# Mutating a minibinder against a bacterial CBS domain-containing protein

The target is a CBS domain-containing protein from bacteria.

Target sequence: MTIAAILGRKGADTIAIAPDTPLRDAIALLAEHRIGAVPVVDGVVVRGIFSERDVVRLLADGDAAQLLATAIGDLMTREPLTVTRDDSVLAALSLMTHRRIRHLPVVEGGALIGIVSIGDLVKYRIDRIEADAAAMRDYIQQT

Starting binder sequence: SKKRKRRSQYVLIYEELTKEEYKRRKKEYKRLKKEGKLDESKGFYYYPRVGNRYQAIYMRPLPQ

The two are predicted to dock like this:
């Protein structure tokens, strides 16, 4: 199974921000949309990713007022690892686990087309297991 | 130099299209752009193609 299946299930919409977005606005956006990370883009080209973990890390250093005014382009994780539609869900889970990454931008032909979280991939696998179990029950009942 | 005001927050909306839909929407979008009928403050479209995948990406500004 591939990342394409995950994108089809979670829907077509992805929140994204420009690099000149202040940190305060990025925090508000993460909270408002209840998302753990947001891709940072120039047009449709991924420049970075910014997450709730990054917020915690940055504010732990103690200069909150100056940081809140700082453009996300100066704070973000640059050159994030990405996946394509054709990458397997299992390979993406392995990559996330190994690299301690919770979110991966999905990129095709140099353009951002979506984002997947570890939660998205885990939910998909659970739903597949439950579907397979239900199908086996139905087959048995048709004896 | 002067730059257009740009929104900084977007919803990216991805669609897979049939080849026929892609050709129609890409051609219409290019025509509207040439005619000056696109309001880019409402967002913009990209029509990438990767092999036989026909795609539309809409970048819609979020309300402020």

All structures and binding outcomes here are computed predictions, not measurements.

## 1. Tyr14 to Gly

The first design mutates binder Tyr14 to Gly and comes out far behind the starting design in the prediction. Tyr14, on the binder's first strand, pairs its backbone with target Ala12, while its side chain hydrogen-bonds to target Arg85 and rests against target Ile113. The glycine variant cannot be placed reliably, plausibly because it both loses that side chain and loosens the strand. The starting design remains the incumbent, the best design so far.

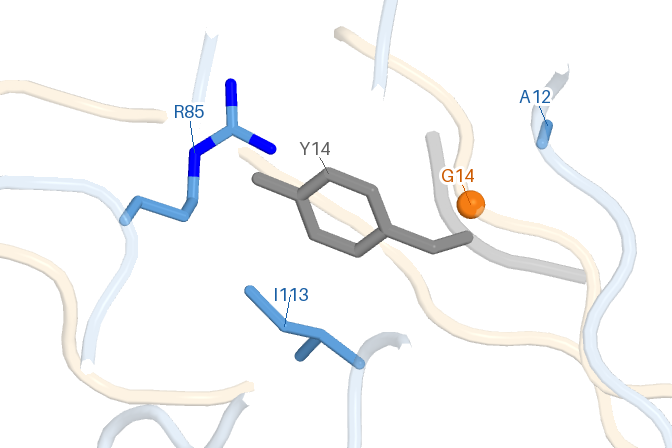
Binder Tyr14 to Gly, with the old side chain in gray, the new residue in orange, and target Ala12, Arg85 and Ile113 in blue. Throughout, dashed lines are the polar contacts of just the one model drawn; a bond that most other predictions lack is treated as absent in the text.

## 2. Tyr46 to Phe and Val50 to Ala

Mutating binder Tyr46 to Phe and Val50 to Ala together puts the design far behind in the prediction. Both sit on the second strand, where Tyr46 touches target Val44 and Val50 touches target Glu108. One mutation removes a hydroxyl and the other trims a nonpolar side chain. No dependable complex emerges, and this design alone cannot separate their effects.

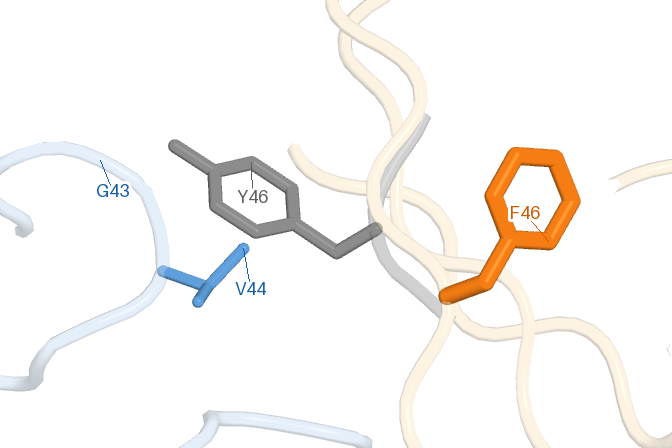
Binder Tyr46 to Phe, overlaid on the earlier design's pose beside target Gly43 and Val44.

## 3. Arg53 to Glu

With binder Arg53 mutated to Glu, the design comes out far behind. This third-strand arginine forms salt bridges with target Asp86 and Glu108, although it also lies near the positive target Arg85. The variant's placement is uncertain, but repulsion from the acidic residues probably outweighs any attraction a glutamate gains from Arg85.

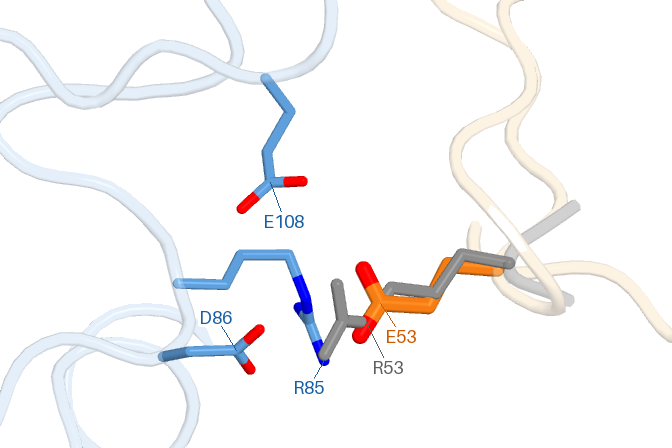
Binder Arg53 to Glu, overlaid on the earlier design's pose with target Arg85, Asp86 and Glu108.

## 4. Tyr46 to Val

The binder mutation Tyr46 to Val lands far behind the incumbent in the prediction. Valine suits a strand, but it is much shorter than the ring that reaches target Val44. Lost reach is a reasonable explanation, though the modelled complex is too uncertain to confirm it.

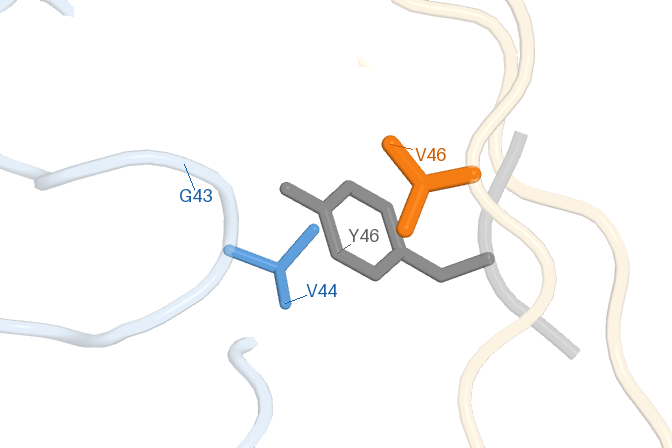
Binder Tyr46 to Val, next to target Gly43 and Val44.

## 5. Val50 to Thr

Changing binder Val50 to Thr leaves the design behind the incumbent. Threonine keeps roughly the shape of valine but puts a hydroxyl in place of a methyl, in a side chain that lies against target Glu108. There is no trustworthy pose to inspect, but the result suggests that this spot prefers a nonpolar surface, perhaps to meet the glutamate's aliphatic stem.

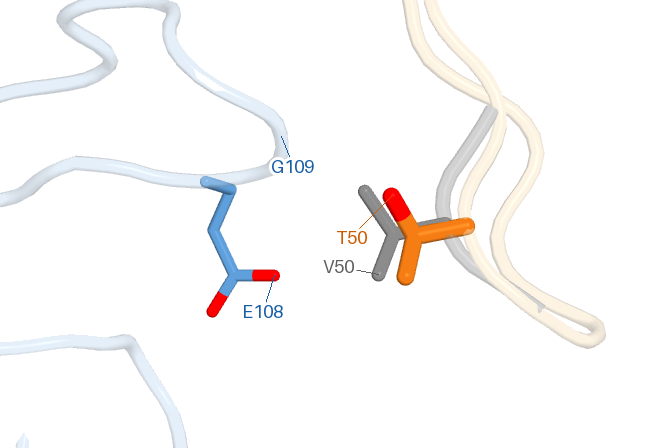
Binder Val50 to Thr, overlaid on the earlier design's pose near target Glu108 and Gly109.

## 6. Tyr46 to Phe

On its own, binder Tyr46 to Phe comes out level with the incumbent and is not kept. The phenyl ring still covers target Val44 and also touches target Gly43. Set beside the valine result, this suggests that the ring matters and the hydroxyl is dispensable. It also points to Val50 to Ala as the likely liability in design 2, although that mutation is not tested alone.

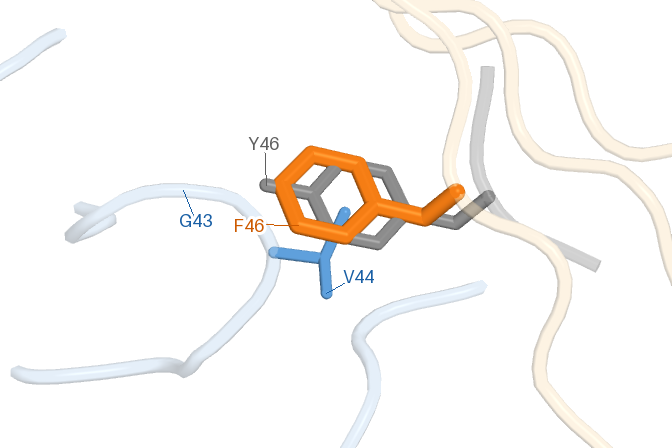
Binder Tyr46 to Phe, with target Gly43 and Val44.

## 7. Met59 to His

Binder Met59 to His comes out behind in the prediction. The methionine, on the third strand, leans against Val44 in a target loop. A stiffer, more polar imidazole may fit that loop less comfortably, but the variant has no reliable placement from which to read new contacts.

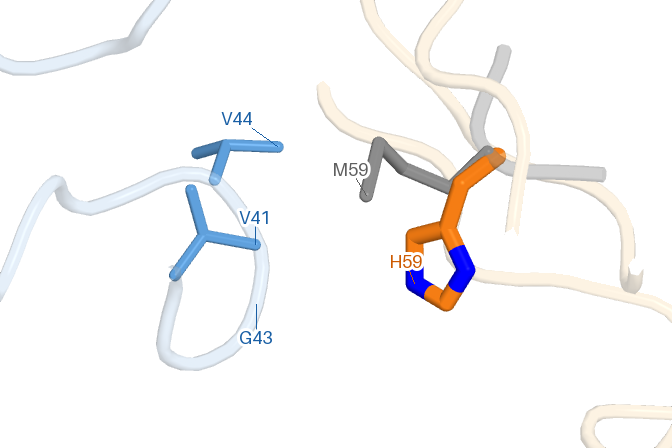
Binder Met59 to His, near target Val41, Gly43 and Val44.

## 8. Gln9 to Met

Mutating binder Gln9 to Met brings the design out ahead in the prediction, and it becomes the incumbent. The glutamine, early in the first strand, lies against target Ile17 and Leu29. Methionine keeps those contacts and adds one with Asp25 in the target helix. The likely benefit is that a flexible nonpolar side chain of similar length suits this largely hydrophobic patch better than an amide does.

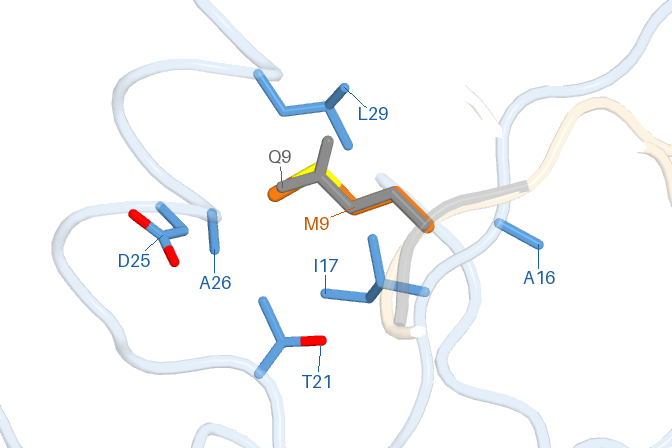
Binder Gln9 to Met, among target residues including Ile17, Asp25 and Leu29.

## 9. Lys2 to Asn

The prediction is essentially unchanged by binder Lys2 to Asn, so the lysine stays. Neither residue makes a lasting contact with the target from this loop near the amino terminus. Elsewhere, binder Ile57 loses its contact with target Val44, at no apparent cost.

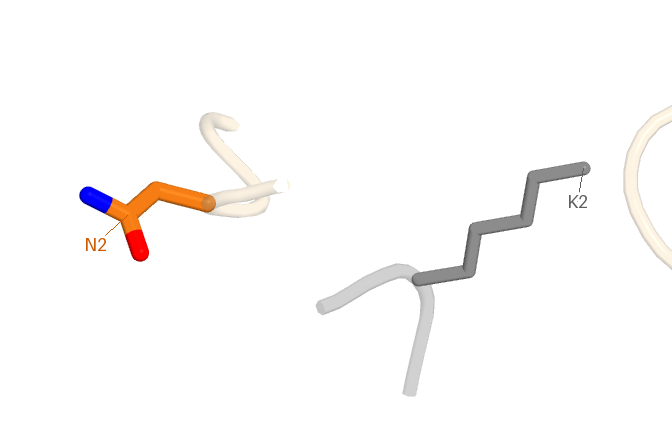
Binder Lys2 to Asn, with the old binder overlaid on the new pose and no target residue near enough to draw.

## 10. Ile13 to Thr

Binder Ile13 to Thr comes out ahead and joins Met9 in the incumbent. The first-strand isoleucine only grazes target Ala12 and Asp13, whereas threonine hydrogen-bonds to that aspartate. It probably helps by giving the aspartate a polar partner while keeping the branched shape that strands favor.

Other contacts shift and may contribute. Binder Tyr10 meets target Ala18, and binder Tyr14 recovers the backbone pairing with target Ala12 seen at the start. Binder Leu12 trades side-chain contacts with target Thr14 and Ile113 for target Val44, which binder Met59 leaves.

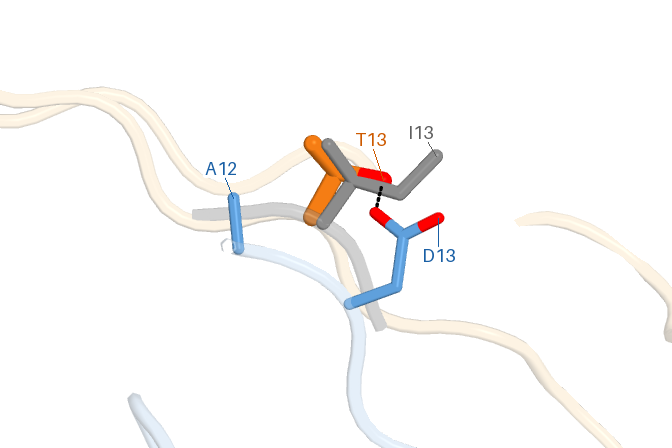
Binder Ile13 to Thr, beside target Ala12 and Asp13.

## 11. Gln55 to Ile and Ile57 to Phe

Together, binder Gln55 to Ile and Ile57 to Phe finish even with the incumbent, and neither is carried forward. On the third strand, Ile55 replaces a hydrogen bond to target Glu108 with simple packing. Phe57 settles against target Val44, Ala111 and Ile113, which the old isoleucine only brushes. Contacts come and go elsewhere, with binder Leu12 leaving target Leu112, so gains and losses may cancel.

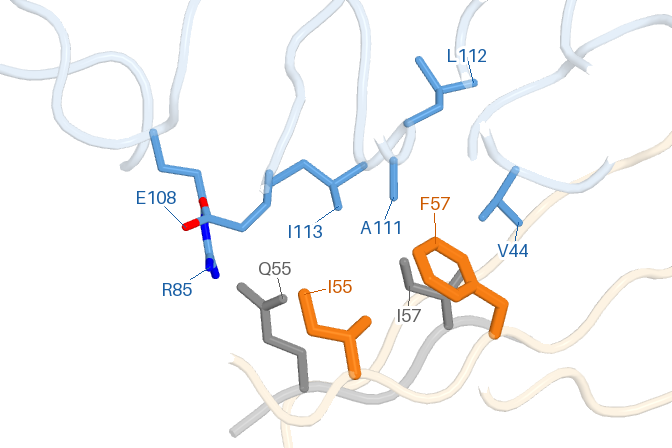
Binder Gln55 to Ile and Ile57 to Phe, with target residues including Val44, Glu108, Ala111 and Ile113.

## 12. Ser8 to Tyr

Binder Ser8 to Tyr comes out neither ahead nor behind, and the serine stays. This helical residue just before the first strand keeps its backbone hydrogen bond to target Ala18 in both designs. Tyrosine gives up hydrogen bonding to target Thr21 and instead lies across target Asp20, Thr21 and Pro22, apparently an even trade.

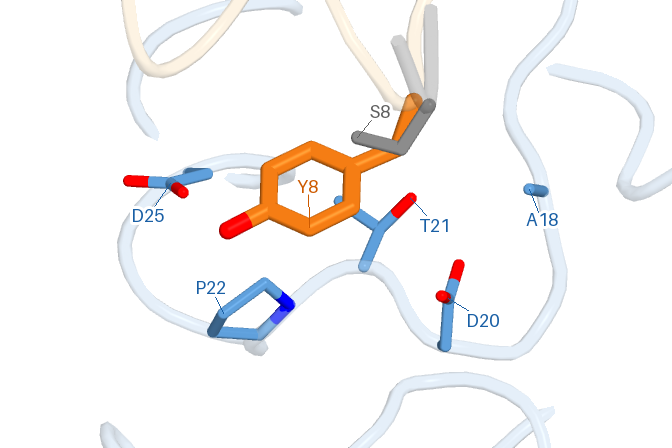
Binder Ser8 to Tyr, near target Ala18, Asp20, Thr21 and Pro22.

## 13. Tyr14 to Pro

With binder Tyr14 mutated to Pro, the design falls behind in the prediction. Proline touches target Ala12 and Ile113, but the backbone hydrogen bond to Ala12 disappears, as does the contact with target Arg85. Proline has no amide hydrogen to donate and fits strands poorly. Taken with the glycine result, this suggests that the position needs regular strand geometry, a substantial side chain, or both.

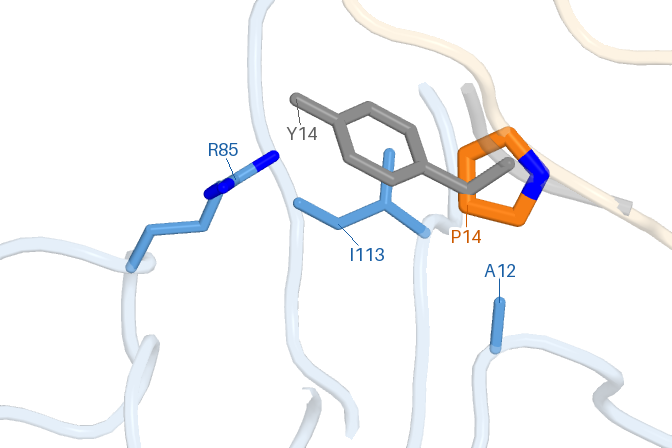
Binder Tyr14 to Pro, with target Ala12, Arg85 and Ile113.

## 14. Leu12 to Ser

The design carrying binder Leu12 to Ser comes out behind the incumbent. Serine preserves the backbone pairing with target Thr14 but loses leucine's contacts with target Val44 and Leu112. Binder Phe44 and Tyr46 pick up contacts nearby without making up the difference. Strand pairing alone seems insufficient here, and covering the target's hydrophobic surface probably matters too.

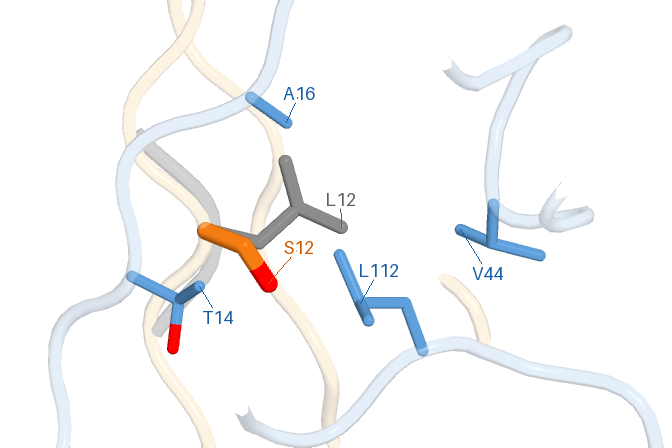
Binder Leu12 to Ser, among target Thr14, Ala16, Val44 and Leu112.

## 15. Ser8 to Arg

Mutating binder Ser8 to Arg gives a tie in the prediction, leaving the incumbent unchanged. Like tyrosine, arginine keeps the backbone bond to target Ala18 and exchanges hydrogen bonding to target Thr21 for packing along that loop. It also forms a salt bridge with target Asp20, which brings no net gain, perhaps because water competes well for these charges.

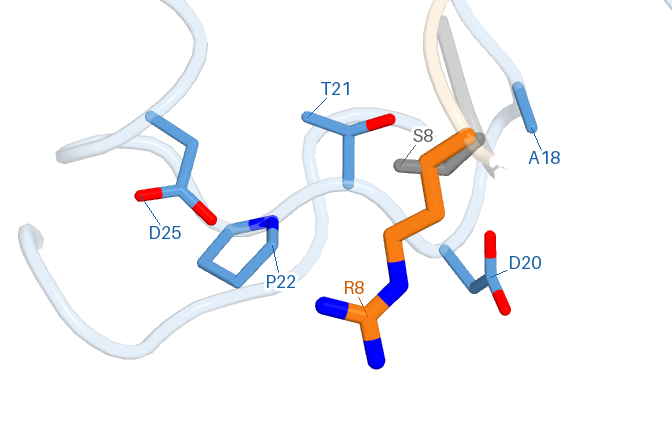
Binder Ser8 to Arg, near target Ala18, Asp20, Thr21 and Pro22.

## 16. Leu12 to Asn and Val50 to Asp

Binder Leu12 to Asn combined with Val50 to Asp comes out far behind in the prediction. Asparagine puts an amide where leucine meets target Val44 and Leu112, and aspartate puts a negative charge where valine meets target Glu108. Both are plausible liabilities given the earlier polar substitutions at these positions. The variant cannot be positioned with confidence, and the share due to each mutation is unknown.

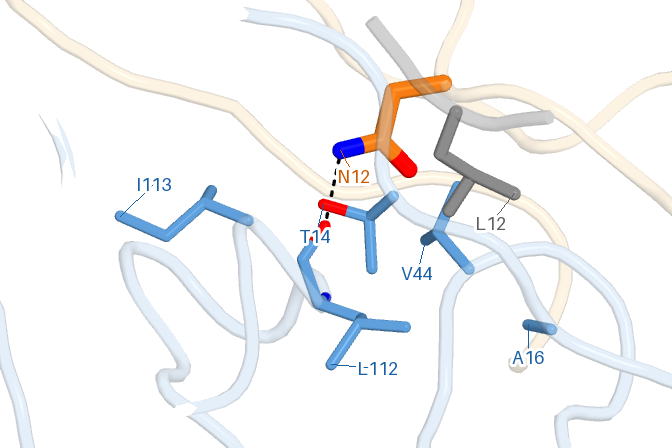
Binder Leu12 to Asn, with target residues including Thr14, Val44, Leu112 and Ile113.

## 17. Tyr46 to Phe and Arg53 to Lys

Pairing binder Tyr46 to Phe with Arg53 to Lys leaves the design level with the incumbent, and neither is adopted. Phe46 holds the contact with target Val44. Lys53 retains the salt bridge to target Asp86, loses the one to target Glu108, and avoids the close approach to target Arg85. In contrast to glutamate, either positive residue appears acceptable here.

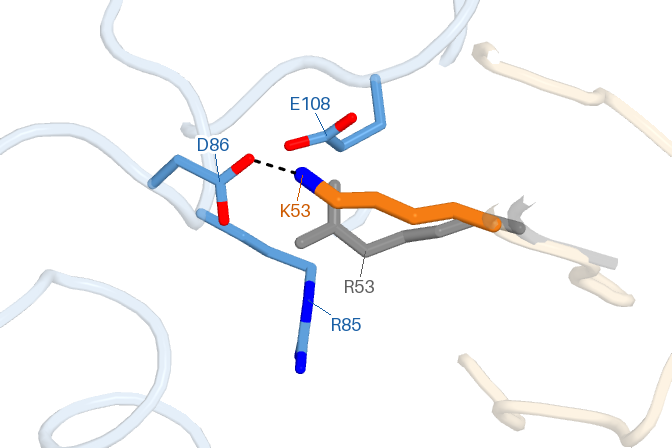
Binder Arg53 to Lys, beside target Arg85, Asp86 and Glu108.

## 18. Pro48 to Gln and Met59 to Asn

The design with binder Pro48 to Gln and Met59 to Asn comes out ahead in the prediction, and both mutations enter the incumbent. Pro48, on the second strand, has no persistent target contact, whereas glutamine hydrogen-bonds to the backbone of target Glu108 and touches target Gly109. Asn59 turns methionine's contact with target Gly43 into a hydrogen bond to its backbone.

Binder Phe44 also gains contacts with target Gly43 and Val44, and binder Tyr46 with target Ala111. Amides are good partners for exposed backbone, and removing proline may regularize the strand, but neither mutation can be credited alone.

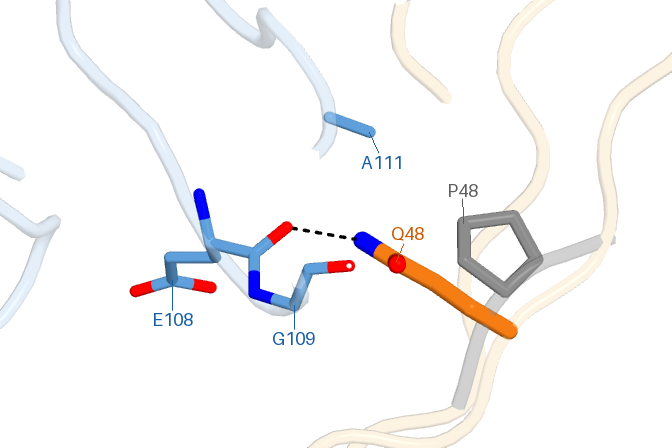
Binder Pro48 to Gln, near target Glu108, Gly109 and Ala111.

## 19. Ser8 to Phe and Gln55 to Lys

Binder Ser8 to Phe together with Gln55 to Lys comes out behind, so the incumbent stands. Phe8 behaves like the earlier tyrosine, trading hydrogen bonds to target Thr21 for packing along that loop. Where Gln55 hydrogen-bonds to target Glu108, Lys55 forms a salt bridge, bonds to its backbone and touches target Ile113.

Meanwhile, binder Tyr14 loses contact with target Arg85, and binder Ile57 with target Ile113. The tolerance of position 8 casts suspicion on the lysine, but it is not isolated, and the contacts do not clearly explain the setback.

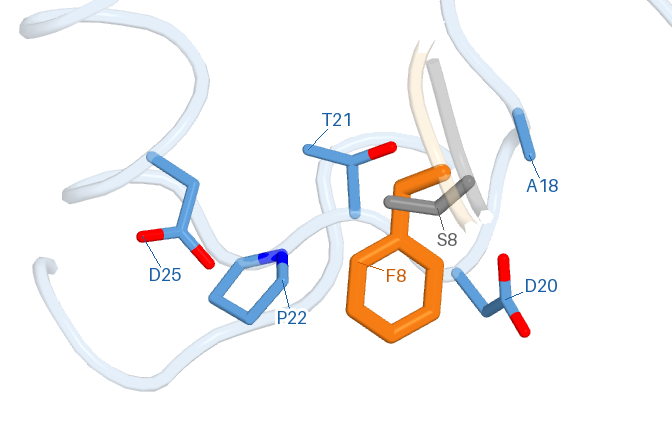
Binder Ser8 to Phe, near target Ala18, Asp20, Thr21 and Pro22.

## The resulting binder

The best design overall is design 18, which comes out far ahead of the start in the prediction and has a confidently modelled interface. It carries Gln9 to Met, Ile13 to Thr, Pro48 to Gln and Met59 to Asn.

Final binder sequence: SKKRKRRSMYVLTYEELTKEEYKRRKKEYKRLKKEGKLDESKGFYYYQRVGNRYQAIYNRPLPQ

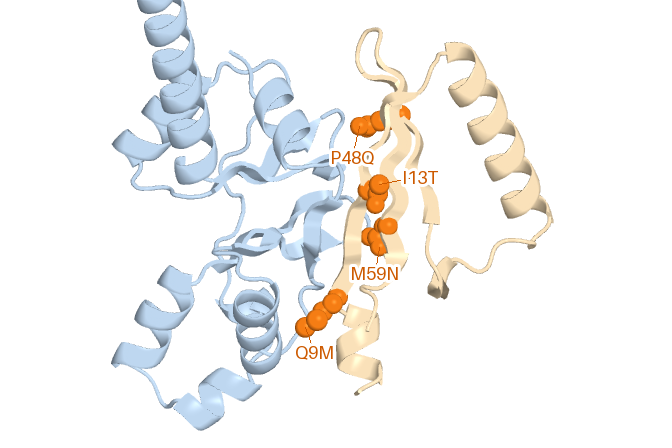
The final complex, with the target in pale blue, the binder in pale orange and the side chains that differ from the start as orange spheres.

## What this target wants from a binder

The predictions favor a binder whose residues 8, 10, 12 and 14 pair backbone to backbone with target Ala18, Ala16, Thr14 and Ala12. Along that stretch, they favor methionine at 9 against target Ile17 and Leu29, a hydrophobic leucine at 12 against target Val44 and Leu112, a hydrogen-bonding threonine at 13 for target Asp13, and tyrosine at 14 beside target Arg85 and Ile113.

On the binder's other strands, they favor an aromatic ring at 46 over target Val44 and a nonpolar valine at 50. Amides at 48 and 59 that reach the target backbone are favored as a pair. Position 53 accepts arginine or lysine near target Asp86 and Glu108, although its salt bridges are absent from the final model.

The predictions argue against glycine or proline at binder position 14, polar residues at 12 or 50, valine at 46, glutamate at 53 and histidine at 59. Added bulk at 8, or hydrophobic replacements at 55 and 57 together, creates new contacts without improving predicted binding.